The starting design is an 84-residue minibinder that lays two helices against a Roadblock/LAMTOR2 domain-containing protein from Halobacteriovorax.

Starting design: SKKEIEELKEAFDKVLEEYLDMAIWHIAQTGKLERLKEKFKDDEEVVREIDEILEELNKYFKPTAQKYYDRLKELRREVREAES

Target: MVLFTLENLPKLAHEFFCEVADLSQLTNSSLFLCRSDGVPLYVKNELNSDFDDASVGALLGGVWQAARAMASFIPESSLGEEYRLSFDTSDKGIYIVPIDLSGEEVYLGLIYFNEVNPGMVKAKLRDLSWRLQEFWSLVNIKEDKSNANLFNNITDEEMDNLFAATIQ

Here is the predicted structure of the unmutated complex.
Amino acid sequence: MVLFTLENLPKLAHEFFCEVADLSQLTNSSLFLCRSDGVPLYVKNELNSDFDDASVGALLGGVWQAARAMASFIPESSLGEEYRLSFDTSDKGIYIVPIDLSGEEVYLGLIYFNEVNPGMVKAKLRDLSWRLQEFWSLVNIKEDKSNANLFNNITDEEMDNLFAATIQ
Amino acid sequence: SKKEIEELKEAFDKVLEEYLDMAIWHIAQTGKLERLKEKFKDDEEVVREIDEILEELNKYFKPTAQKYYDRLKELRREVREAES
């Protein structure tokens, strides 16, 4: 199923965030797309800080993993929603959403400041994560066909997922 | 027959390829329009016209995606029947 190599992932992330995504409402913030091990795949850093991108990515990953570990103590609910992490004040904070890229564990992190509407930037980040996952799944399947038969390589579940959000 | 099965799989691949191209195009166009809308956010007439275009693109895309999905399911069913 997964066609993309690790070397292609940063290129596709760059294409999405530079050519497709609308980042205009994420002012006064830094955006990080990172693998679960903290390796950054895309960074738009507007922090005035001495930390490099990899260090911030690793810190965000560590925070996410710690929060996930704590979440194991919380009873399951019937809604089945994915966790999102928020650590903020009224106008600044950190927001992290997970993305499942066909078995590759990835997260999208936002560090924001001087924000009068944190709810709006969090909603925008969730929308970006969903659009990235959709973009990724389409491109991943399309690239797979270059070396293999699509019929044999796409599962019923994957096909259903391609259409689920659109057809509902 | 074995040839019939391969022709059905090729038809499946062609239909899916067409959908993937259209879906990627749709994501790219709506993304560009959202960026343009933010660039001209202080001009309410431009924003309104862009929103109308976005609404039309999404309105057309949904029933078209349904047709592709139905066709893909039909082709997959036909392959399974031919193999049984």

All structures here are predicted, and every effect on binding is computed from them rather than measured.

The binder's first helix runs from the target's L150 and F151, along the helix bearing K142, L138 and F135, to a loop around D22. The second helix follows the target's C-terminal stretch, from F151 past D156 and F163 to I167. Each variant is made from the best design so far, called the template, and compared with it.

F61->H, in the second helix, is predicted to stabilize the complex. Either ring rests against target T166, and binder A65 now touches that threonine too. A smaller, more polar ring may suit a hydroxyl-bearing neighbour, although no new hydrogen bond appears. H61 enters the template.

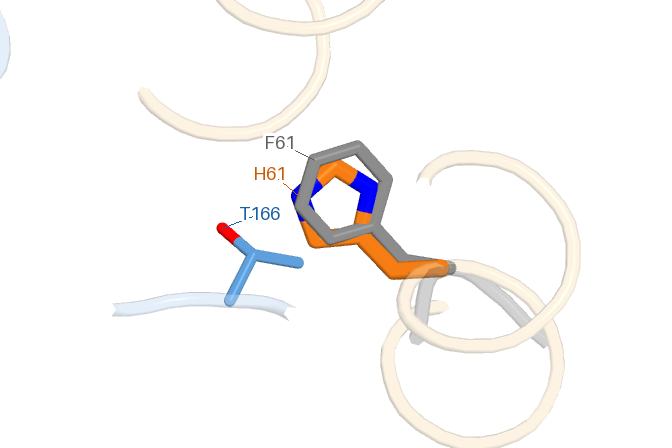
F61->H beside target T166, with the old side chain in gray, the new one in orange and target residues in blue. These views use one predicted model apiece and draw its polar contacts as dashes; the text follows the consensus of the predictions, so the two can differ.

With A28->K + E38->H, predicted binding is stronger. In the first helix, A28 only grazes target V20, whereas lysine reaches F135 and forms salt bridges with the target's E15 and E19. H38 settles against target S24, which the glutamate hardly meets. Pairing with the acidic patch is a plausible source of the gain, but neither edit is tested alone. Both are kept.

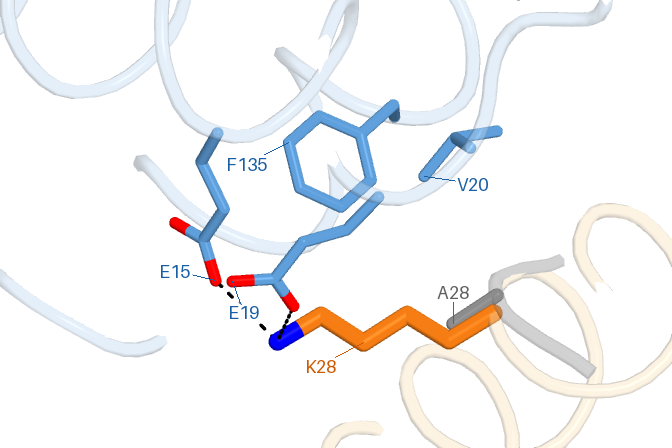
A28->K with target E15, E19, V20 and F135.

K9->Q leaves predicted binding about the same. Near the start of the first helix, glutamine lies against target F151 as lysine does, which suggests that this contact needs no positive charge. The template retains K9.

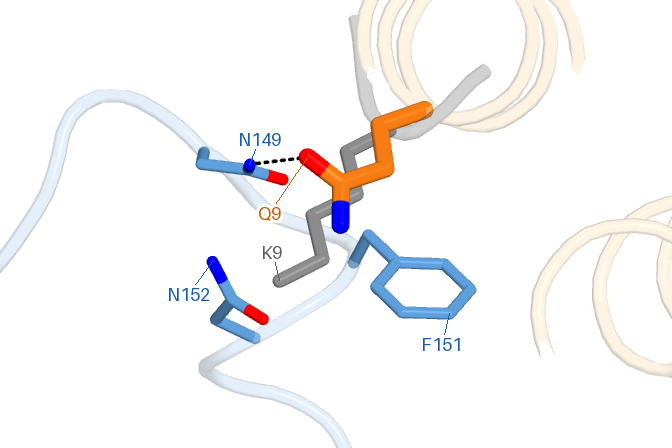
K9->Q with target N149, F151 and N152.

L20->F + I27->V is predicted to destabilize the complex severely. Phenylalanine meets the same target residues as leucine: L138, I141, K142 and L162. Further along the first helix, the shorter valine keeps target V20 but loses E134 and F135. The cost could come from that lost packing, from crowding by the rigid ring, or from both. Neither edit is kept.

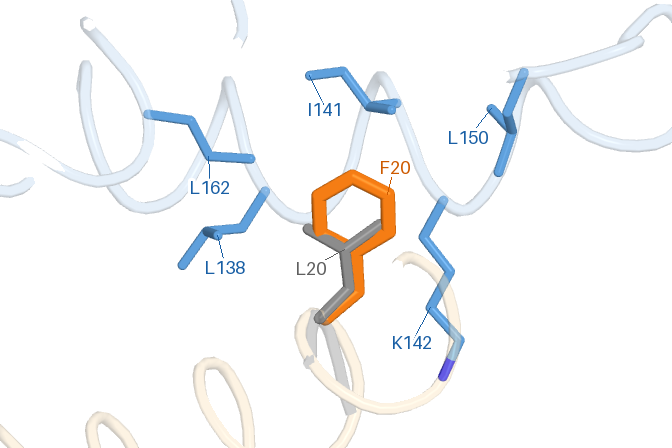
L20->F among target L138, I141, K142, L150 and L162.

Predicted binding is weaker with Y69->E. The tyrosine, midway along the second helix, hydrogen-bonds to target D160 and lies against F163 and I167. Glutamate keeps the F163 contact, gives up the hydrogen bond and I167, and puts a negative charge near D160. Lost packing and repulsion probably both contribute, and Y69 stays.

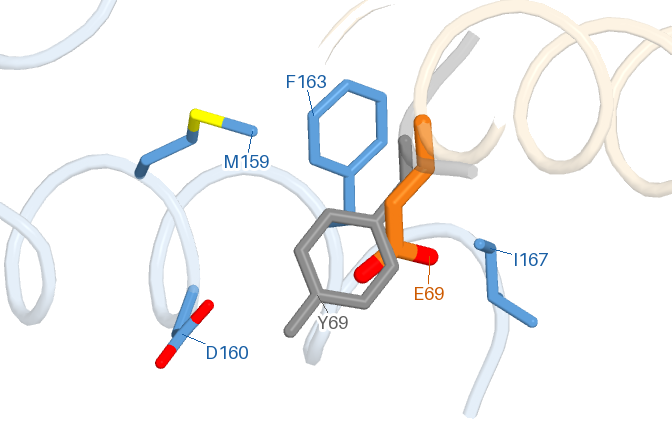
Y69->E with target M159, D160, F163 and I167.

L20->A is predicted to be harmless, though no improvement. Alanine still touches target I141 and K142 but cannot reach L138 or L162. Its neighbours may compensate, as binder L16 picks up target I141 and binder Y19 picks up L138. Bulk at position 20 seems dispensable, but the template is unchanged.

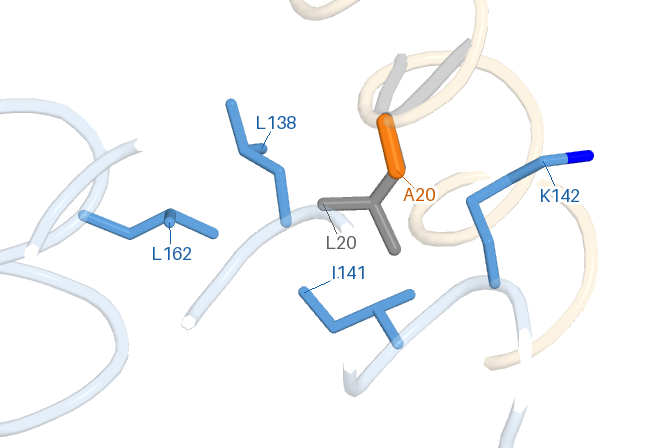
L20->A among target L138, I141, K142 and L162.

Y19->E, in the binder's first helix, is predicted to be harmful. Both side chains touch target F163, so the contacts alone do not explain the result. One possibility is that a carboxylate pays to shed water beside this nonpolar ring, where tyrosine is a natural partner. The edit is dropped.

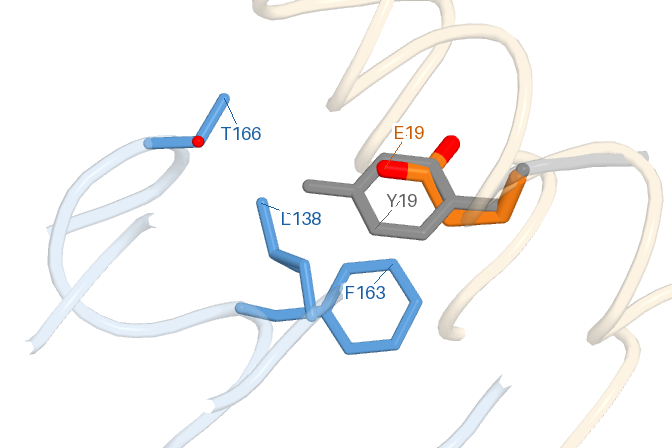
Y19->E with target L138, F163 and T166.

A65->I + R76->T weakens predicted binding. Isoleucine extends the alanine's contact with target T166 to F163 and I167, while binder H61 loses T166. Further along the second helix, threonine still touches target F151 but lacks the arginine's salt bridge to D156 and its hydrogen bonds to the backbone of F151 and I154. Losing that polar network may outweigh the added packing, though the larger residue at 65 could itself be disruptive. The template keeps A65 and R76.

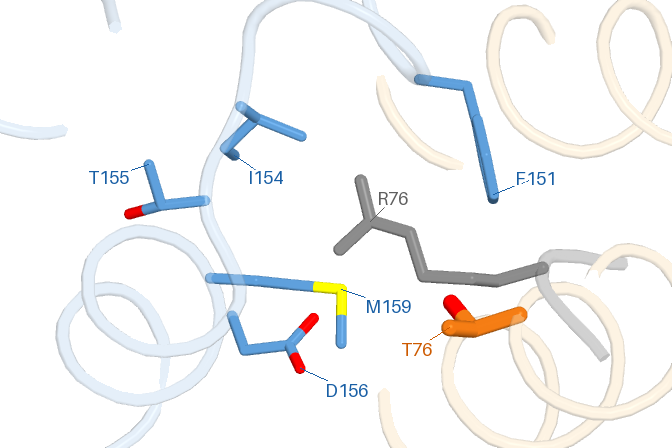
R76->T with target F151, I154, D156 and M159.

K62->R makes little difference to predicted binding. Both long, basic side chains lie against target I167, and the hydrogen bond simply moves from the backbone of I167 to that of T166. This looks like an even trade, and K62 remains.

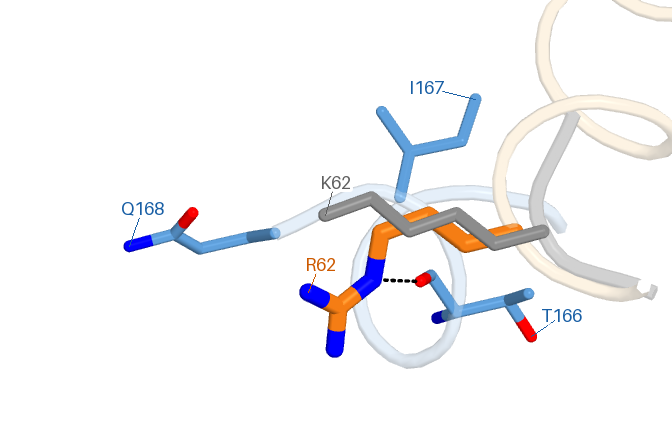
K62->R beside target T166, I167 and Q168.

L20->V + I27->M is predicted to be helpful. Valine holds on to target L138, I141 and K142, giving up L162. Methionine keeps the isoleucine's contacts with target V20, E134 and F135 and extends to R131. Its long, flexible chain may fit this mixed surface better, though the two edits cannot be credited separately. The gain comes despite binder E34 approaching the like-charged target D22, and both edits join the template.

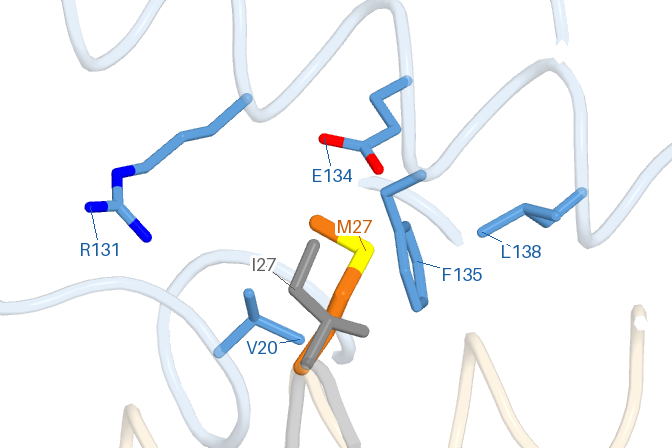
I27->M with target V20, R131, E134 and F135.

Y69->D is predicted to destabilize the complex. The short aspartate touches target F163 but loses I167 and the hydrogen bond to D160. As with glutamate, a small acid appears to replace little of what the aromatic ring and its hydroxyl provide. Tyrosine is retained.

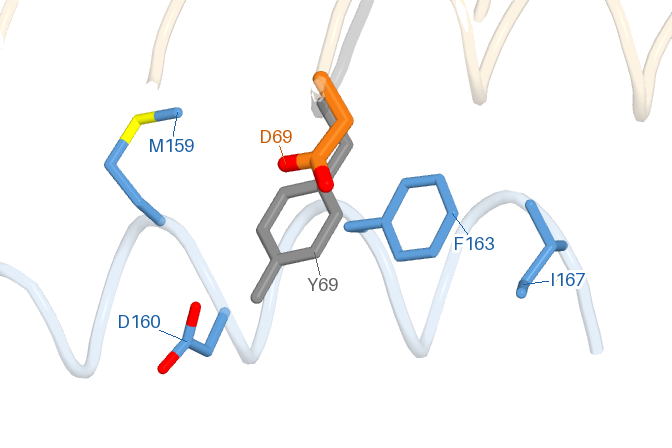
Y69->D with target M159, D160, F163 and I167.

For E17->L + I24->L, predicted binding is essentially unchanged. L17 rests on target L150 just as the glutamate does. At position 24, leucine keeps target L138 and exchanges V139 and K142 for F135, while binder K28 loses packing against target E15 and E19. Contact along the first helix seems to be redistributed without benefit, and the pair is not adopted.

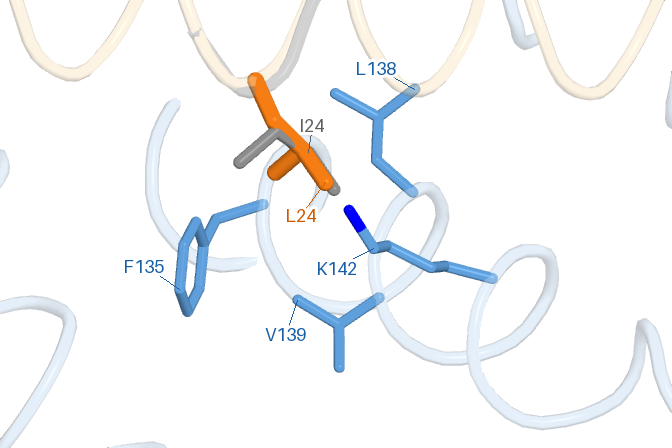
I24->L with target F135, L138, V139 and K142.

Y68->F + L72->V is predicted to be neutral. In the second helix, F68 still meets target F163, and V72 still meets M159 and F163. The nonpolar contacts survive the removal of a hydroxyl and the shortening of a side chain, which probably explains the tolerance. The template stays as it is.

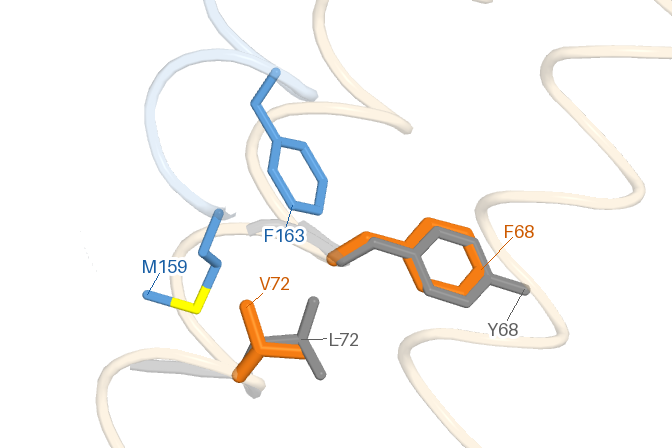
Y68->F + L72->V beside target M159 and F163.

K9->Y + K62->A neither strengthens nor weakens predicted binding appreciably. Tyrosine takes over the lysine's contact with target F151, with no evident reward for pairing two rings. In this template K62 only brushes target T166, so alanine, which skims T166 and I167, has little to lose. Both lysines remain.

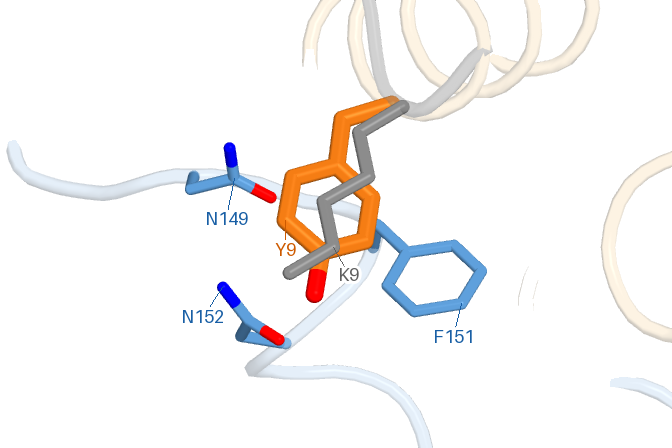
K9->Y with target N149, F151 and N152.

E17->L + Y69->D comes out about level with the template in predicted binding. L17 again lies on target L150. D69 lacks the hydrogen bond to target D160, but here it touches I167 as well as F163. The leucine may offset the cost seen with Y69->D alone, although it sits far from position 69 and its contacts do not show how. Neither edit is carried forward.

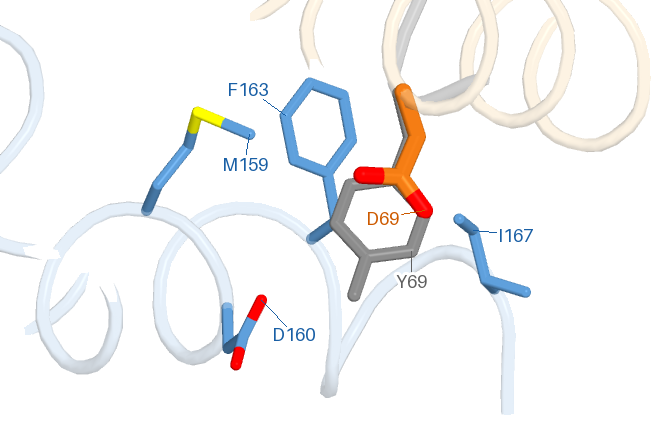
Y69->D, from the variant that includes E17->L, with target M159, D160, F163 and I167.

F12->I + Y69->L gives weaker predicted binding. F12 nestles among target F151, I154 and M159, whereas isoleucine finds no stable contact. Nearby, binder D13 loses its hydrogen bond to the F151 backbone, and binder L16 loses target L150 and I154. L69 keeps nonpolar contact through target M159, F163 and I167 but cannot hydrogen-bond to D160. The loosened first helix is a likely cause, though either edit may contribute, and both are dropped.

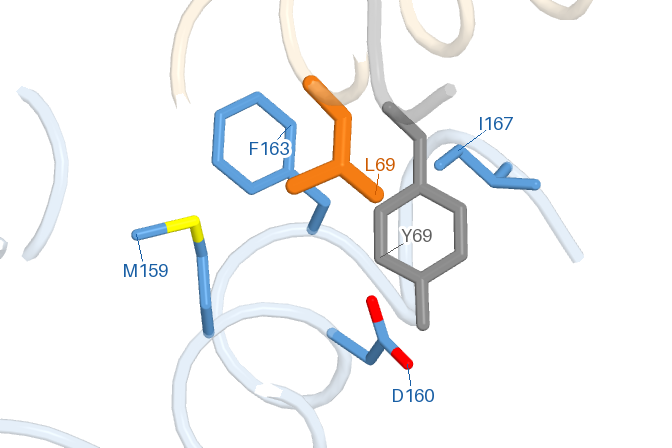
Y69->L with target M159, D160, F163 and I167.

The best design overall carries L20->V + I27->M + A28->K + E38->H + F61->H. Its predicted binding is far stronger than that of the starting design, and its interface is modelled with confidence.

Final design: SKKEIEELKEAFDKVLEEYVDMAIWHMKQTGKLERLKHKFKDDEEVVREIDEILEELNKYHKPTAQKYYDRLKELRREVREAES

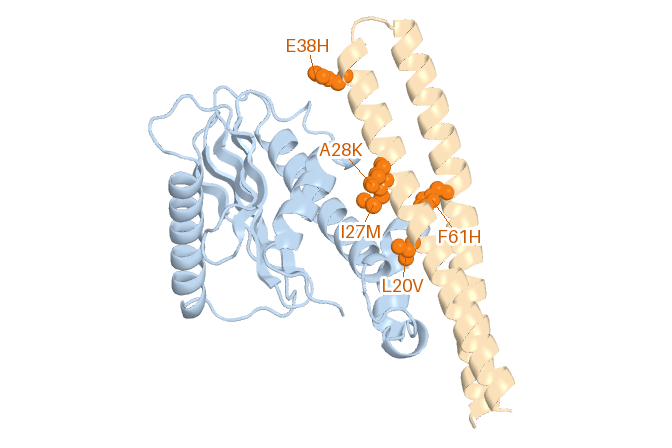
The final complex, with the target in pale blue, the binder in pale orange and the side chains that differ from the start as orange spheres.

The predictions favor a binder that covers this target's nonpolar residues and meets the charges around them. On the first helix, that means aromatic F12 against target F151, I154 and M159, tyrosine at 19 against F163, and small or medium aliphatic residues at 20 and 24 along the target's L138 to K142 stretch. Further on, the favored combination has methionine at 27 reaching target R131 and F135, lysine at 28 facing target E15 and E19, and histidine at 38 beside target S24, each supported only as part of a paired edit. On the second helix, the predictions favor histidine at 61 against target T166, tyrosine at 69 spanning D160, F163 and I167, and arginine at 76 linking target D156 with the nearby backbone.

Binder positions 9, 17, 62, 68 and 72 appear tolerant of the replacements tried. The changes to avoid are an acid at 19 and, with one paired exception, an acid at 69. Predicted binding also suffers when a bulky ring at 20 accompanies a shortened residue at 27, and in the pairs that remove F12 or R76.